Target, Hda lid domain-containing protein from Gammaproteobacteria: MAFGLPDLLSRLRAGLVYQMTSLDDEGKYAALRLRAANRGIEITDDVSEYLLRRYPRDMKILFALLERIDQTSLQRKRRVTIPLIREMEAELQG

Starting nanobody, numbered sequentially along its chain: QVQLVESGGGLVQAGGSLRLSCAASGSISSFRFVGWYRQAPGKQRELVAAILLKSLLVYADSVKGRFTLSRDNAKNTVYLQMNSLKPEDTAVYYCNVDDNGDYWGQGTQVTVSS

Here is the predicted structure of the unmutated complex.
């Protein structure tokens, strides 16, 4: 073994941080999709892009959005799509 | 770049109320996101309350039940009604919209004395 536990943790942390900061746009969209799937919310990369381009990249905000969208998808028996999200935005303006 | 003007701050005793206003140069109803943030000295700016999907209201846990976010499209203004204020609510409050980059207004100071 070439290094001890603290050195290994430092290398792993540096590698994780570097990889996250190097994500291209498709990687960022896939990461949001994966994290949503871990919470039981199925979305596509184009939905991820739509949300990430238009809303703050704050996880509390993004998951509040996804939960409301998912609830509406279930309510209306429609898949989570950009047209559905745009209808939600238009209807709720009053 | 959207111009934002915050107002309504001031000095208030704990338990008191204030109503903050955010006026925007564009039509406030067209924004998908409108949010209030605050920054206390020596701390990072944090989200306090937001309108998402043009109408979904989200609040930080520390302000739920005390703060109410509302929008008046006729006046092109977003309001933050702050009730039951606590000393820990002392901060400069800022509004922001959509992706406005690094552009922030001057904010409005809220000071809550004990």
């Amino acid at each position: 073994m070439a290094f001890g536990l603290p050195d290994l943790l430092s290398r792993l942390r540096a590698g994780l941080v570097y990889q996250m900061t190097s994500l291209d746009d498709e990687g960022k969209y896939a990461a949001l999709r994966l994290r949503a799937a871990n919470r039981g919310i199925e979305i596509t990369d184009d939905v991820s892009e739509y949300l990430l381009r238009r809303y703050p990249r704050d996880m509390k905000i993004l998951f509040a959005l996804l939960e409301r969208i998912d609830q509406t998808s279930l309510q209306r028996k429609r898949r989570v799509t950009i047209p559905l999200i745009r209808e939600m935005e238009a209807e709720l303006q009053g | 770049q959207v111009q934002l003007v915050e107002s309504g701050g001031g000095l208030v005793q704990a338990g008191g109320s204030l109503r903050l206003s955010c006026a925007a140069s564009g039509s406030i109803s067209s924004f998908r996101f409108v949010g209030w943030y605050r920054q206390a000295p020596g701390k990072q700016r944090e989200l306090v309350a937001a309108i998402l999907l043009k109408s979904l209201l989200v609040y930080a846990d520390s302000v739920k039940g005390r703060f109410t976010l509302s929008r008046d499209n006729a006046k092109n203004t977003v309001y933050l009604q702050m009730n039951s204020l606590k000393p820990e609510d002392t901060a400069v409050y800022y509004c922001n919209v959509d992706d406005n980059g690094d552009y922030w207004g001057q904010g409005t100071q809220v000071t809550v004395s004990s």

All structures and binding outcomes here were computed, and none was tested by experiment.

## Mutant 1

When F33V+L52R was introduced, the predicted verdict was impaired binding. F33 in CDR1 had rested on target P56 and I61, and L52 in CDR2 on target I61 and L65. No reliable pose emerged. A charge may have suited this nonpolar patch poorly, but neither swap was tested alone.

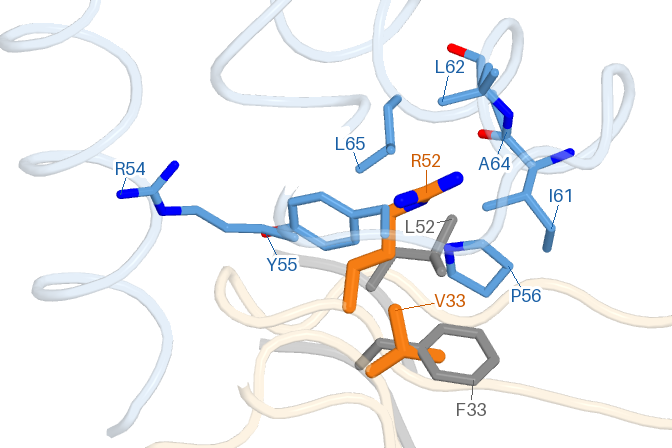
L52R and F33V laid onto the earlier pose, with old side chains gray, new ones orange, and target residues, including P56, I61 and L65, blue. Only one of the repeated predictions is pictured each time, with dashes for its possible hydrogen bonds; the discussion ignores those that don't recur across predictions.

## Mutant 2

Consider L52V+D98N, which helped predicted binding. The shorter valine traded target I61 and L65 for Y55, while framework L47 reached target D58. Position 98 in CDR3 lost its charge and still only grazed target R54. Both swaps entered the working design, their contributions unresolved.

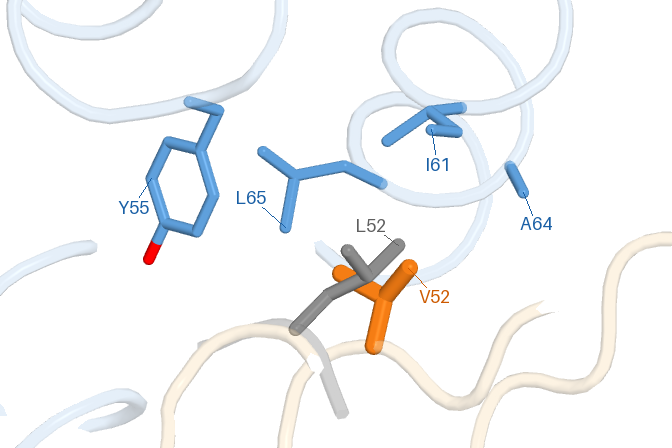
L52V beside target Y55, I61 and L65.

## Mutant 3

In the S29E+F33L mutant, modelled recognition surpassed the working design's, and both CDR1 swaps were kept. E29 brushed target Q93, where serine had made no lasting contact. Leucine held target P56 and I61 with less bulk than phenylalanine, perhaps allowing a closer fit. Binder N98 gained target P56, while binder K54 left target L92.

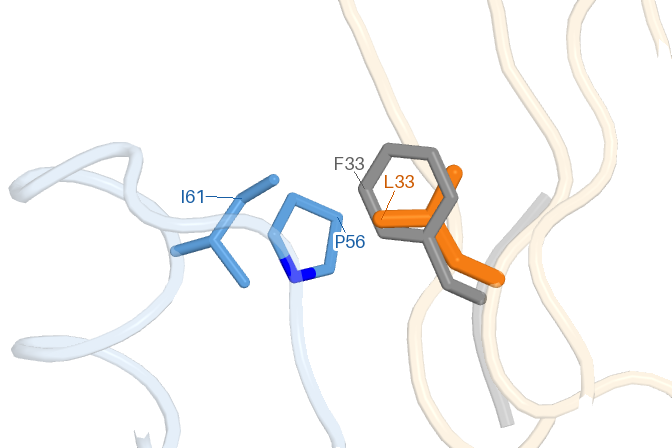
F33L beside target P56 and I61.

## Mutant 4

With S30G installed, the nanobody was predicted to bind about equally well. A glancing contact with target Q93 became a backbone hydrogen bond, but binder N98 lost target P56. The changes may have offset each other, and serine stayed.

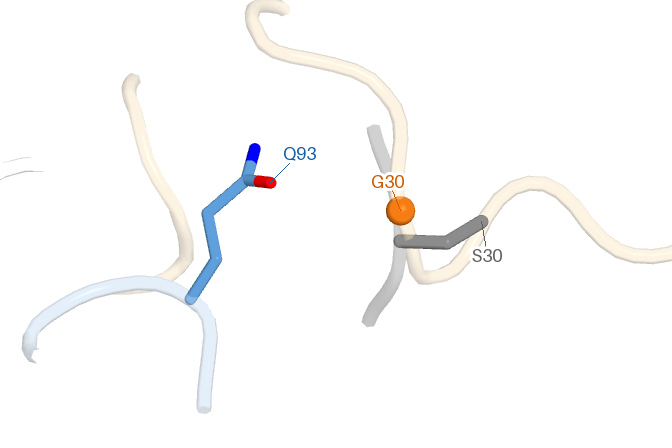
S30G beside target Q93.

## Mutant 5

Introducing R32A+L56F brought a severe predicted impairment. R32 in CDR1 had lain against target R54 and Y55, hydrogen-bonding to the R54 backbone despite their like charges. L56 in CDR2 had covered target L65 and R68. With no trustworthy pose, lost reach at 32 could not be separated from added bulk at 56.

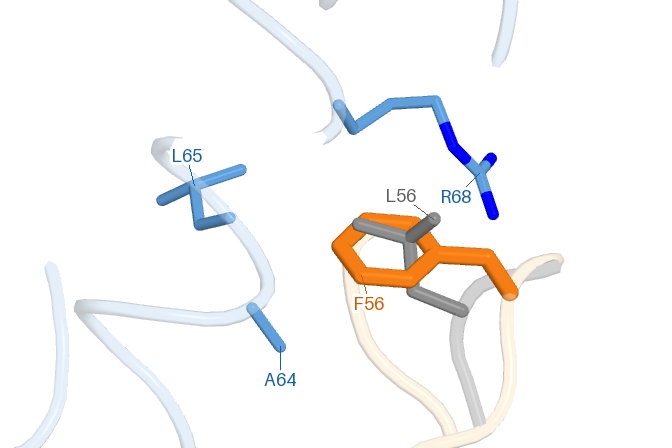
L56F beside target A64, L65 and R68.

## Mutant 6

Take R32P, which hurt predicted binding. Proline kept no stable target contact, giving up the hydrogen bond and the packing on target R54 and Y55. Arginine's long side chain was apparently worth the nearby like charge, although proline may also have distorted the loop.

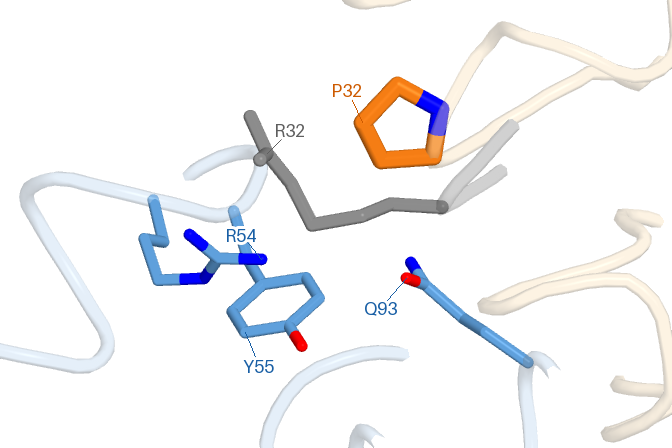
R32P near target R54, Y55 and Q93.

## Mutant 7

In the L53M mutant, computed recognition was poorer than in the working design. This CDR2 leucine had bridged target Y55, E89, L92 and Q93. Methionine kept the first two but exchanged the others for target L65 and M88, and binder L56 lost target L65. Branched leucine plausibly fitted better than the flexible chain.

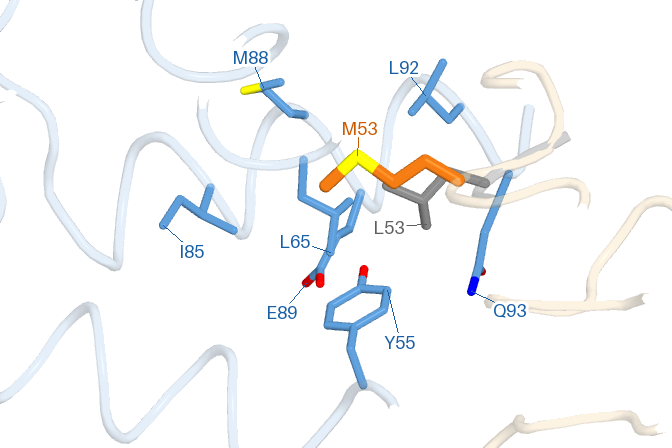
L53M among target Y55, L65, M88, E89, L92 and Q93.

## Mutant 8

With S30E in place, predicted binding was roughly equivalent, and the swap was not kept. Glutamate, like serine, only skimmed target Q93, suggesting a tolerant position at the rim. Binder R32 lost its hydrogen bond to the target R54 backbone at no evident cost.

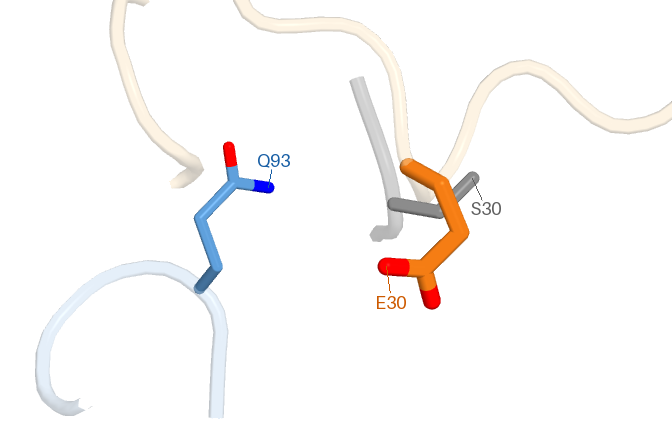
S30E beside target Q93.

## Mutant 9

When K54F was introduced, the predicted result was weaker binding. The CDR2 lysine had packed on target Q93 and hydrogen-bonded to its backbone. Phenylalanine lay against target L92 and Q93, but its ring could not supply that bond. Neighboring binder L53 and L56 also lost contacts, and new packing elsewhere apparently did not compensate.

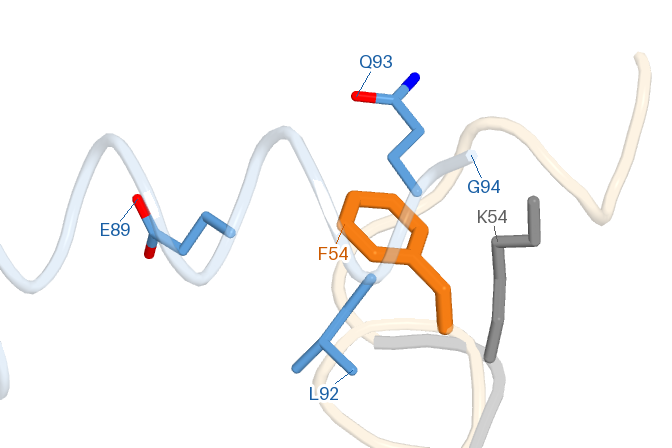
K54F beside target L92 and Q93.

## Mutant 10

Consider S55D+V58D, both in CDR2, which badly hurt predicted binding. Position 55 went from grazing target L92 to a salt bridge with target R68. Position 58 kept target K60 but lost I61, and placed a negative charge near the target's own D58. That repulsion may have contributed, as may binder K54's release of target Q93.

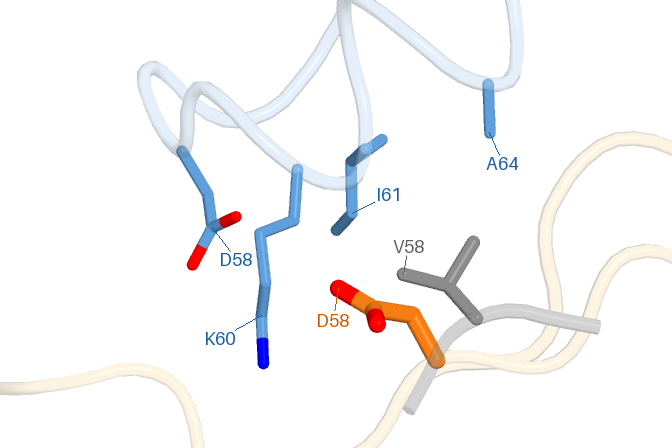
V58D near target D58, K60 and I61.

## Mutant 11

In the R32P+K54I mutant, predicted recognition fell far below the working design's. No dependable pose was found. The swaps removed the side chains that had engaged target R54 and Y55 on one side and Q93 on the other. Proline alone had been less damaging, so isoleucine probably added to the loss.

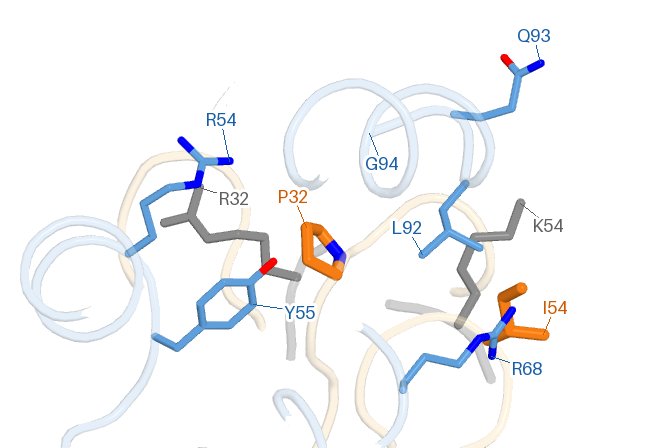
R32P and K54I with target R54, Y55, L92 and Q93.

## Mutant 12

With L56Y+N98L installed, the nanobody was modelled as a greatly inferior binder. Tyrosine hydrogen-bonded to target R68 but abandoned target L65, while L98 added target Y55 to its P56 contact. Binder V52 lost target Y55, binder L53 lost target Q93, and binder K54 lost its hydrogen bond. Either swap could have unsettled CDR2.

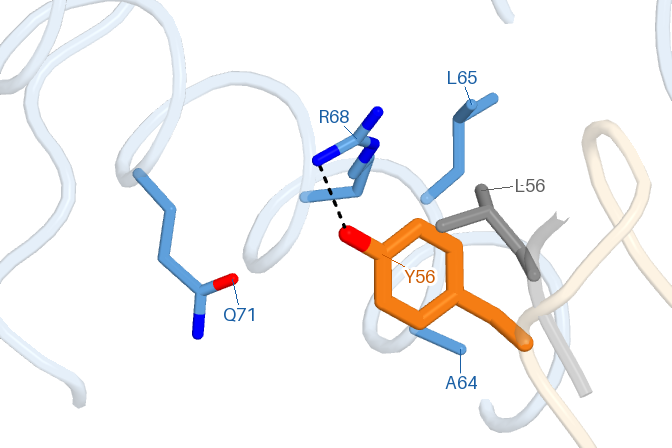
L56Y beside target L65 and R68.

## Mutant 13

Introducing L33V gave a predicted improvement, and valine joined the working design. It kept target P56 and traded I61 for Y55, while binder A50 took up target I61. Binder R32 exchanged its hydrogen bond to the target backbone for a salt bridge with target E89. The smaller side chain seemingly let its neighbors settle in.

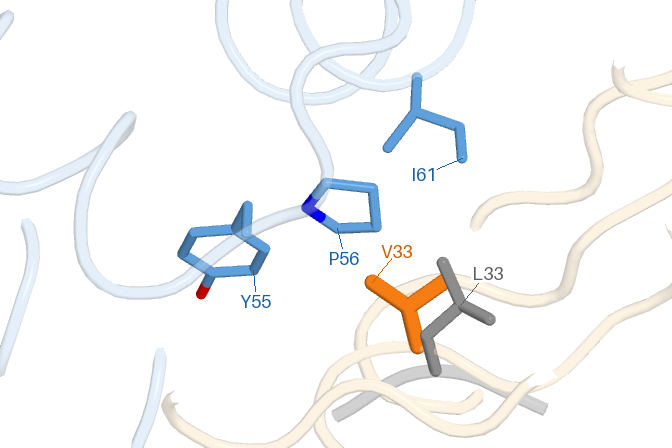
L33V beside target Y55, P56 and I61.

## Mutant 14

Take V52W, which sharply hurt predicted binding. Valine by then touched target Y55 and I61, whereas tryptophan lay on Y55, A64 and L65. Binder A50 and L56 lost target I61 and L65 respectively, and the backbone of binder F31 lost a hydrogen bond to target Q93. The large ring probably wedged the surfaces apart.

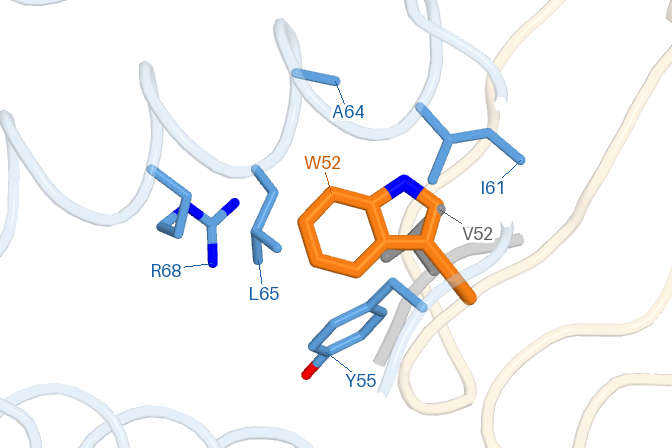
V52W among target Y55, I61, A64 and L65.

## Mutant 15

In the N100G mutant, computed recognition improved on the working design, and the swap was adopted. The CDR3 asparagine had only brushed target R53 and R54. Glycine formed a backbone-to-backbone hydrogen bond with target R54, probably because a flexible residue without a side chain could approach more closely.

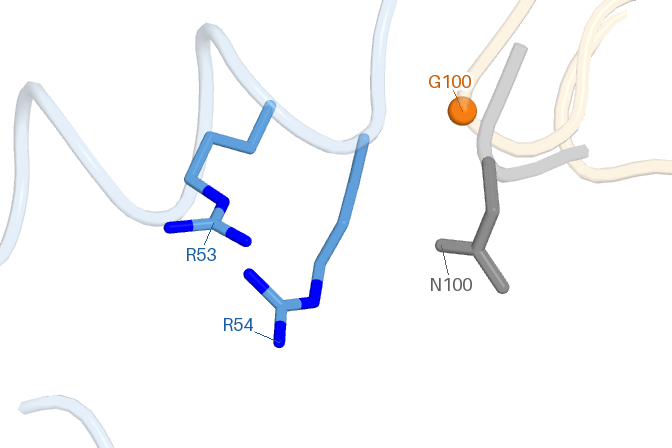
N100G beside target R53 and R54.

## Mutant 16

With Y59W installed, the nanobody was expected to bind about as well as before, and tyrosine was retained. Either ring at this CDR2 position scarcely reached target K60. Binder L56 shifted from target R68 to A64 and binder A50 lost target I61, with little apparent consequence.

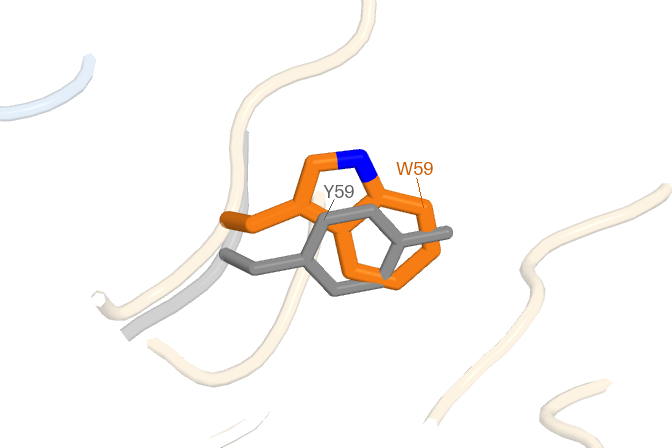
Y59W, with no target residue near enough to draw.

## Mutant 17

When V33I was introduced, the predicted verdict was impairment. Valine had by then touched only target P56, and isoleucine added Y55 and I61. However, binder A50 lost target I61 and binder G100 lost its backbone hydrogen bond. One extra carbon may have been enough to hold CDR3 away.

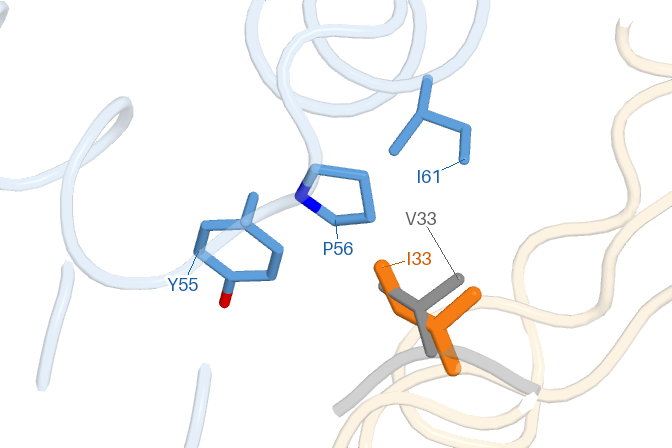
V33I beside target Y55, P56 and I61.

## What the predictions favored

Mutant 15 was the best design overall, carrying S29E+F33V+L52V+D98N+N100G. Its interface was modelled with confidence, and its predicted binding was far better than the starting nanobody's.

Final sequence: QVQLVESGGGLVQAGGSLRLSCAASGSIESFRVVGWYRQAPGKQRELVAAIVLKSLLVYADSVKGRFTLSRDNAKNTVYLQMNSLKPEDTAVYYCNVNDGGDYWGQGTQVTVSS

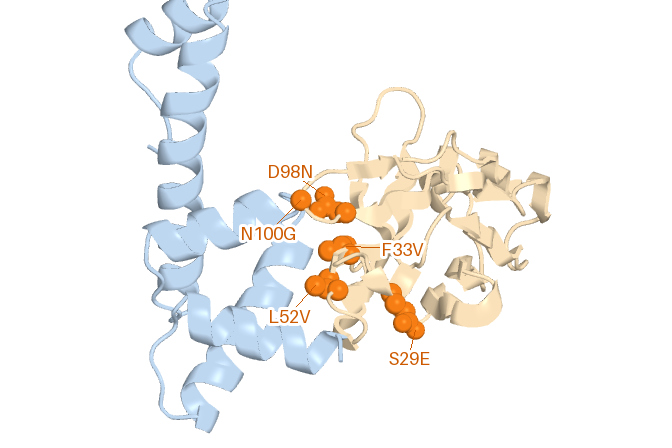
The final complex, with the target pale blue, the binder pale orange and the side chains changed from the start as orange spheres.

The predictions favored compact nonpolar side chains over target Y55, P56 and I61, with valines at binder positions 33 and 52 supported by L47 and A50. Binder L53 spanned target Y55, E89, L92 and Q93, binder L56 covered target L65 and R68, and binder V58 lay on target K60.

Around this core, they favored long basic side chains: binder R32 reaching target R54, Y55 and E89, and binder K54 bonding to the target Q93 backbone. Framework D61 paired with target K60 throughout the step from starting to final model. In CDR3, N98 rested on target P56 and G100 met the target R54 backbone. Binder positions 30 and 59 tolerated the swaps tried.

The predictions disfavored extra bulk at binder positions 33 and 52, methionine at 53, proline at 32 and phenylalanine at 54. Aromatic rings at 56, arginine at 52 and aspartate at 58 were also suspect, though seen only alongside other swaps. A new contact was seldom worth having when neighboring residues lost theirs.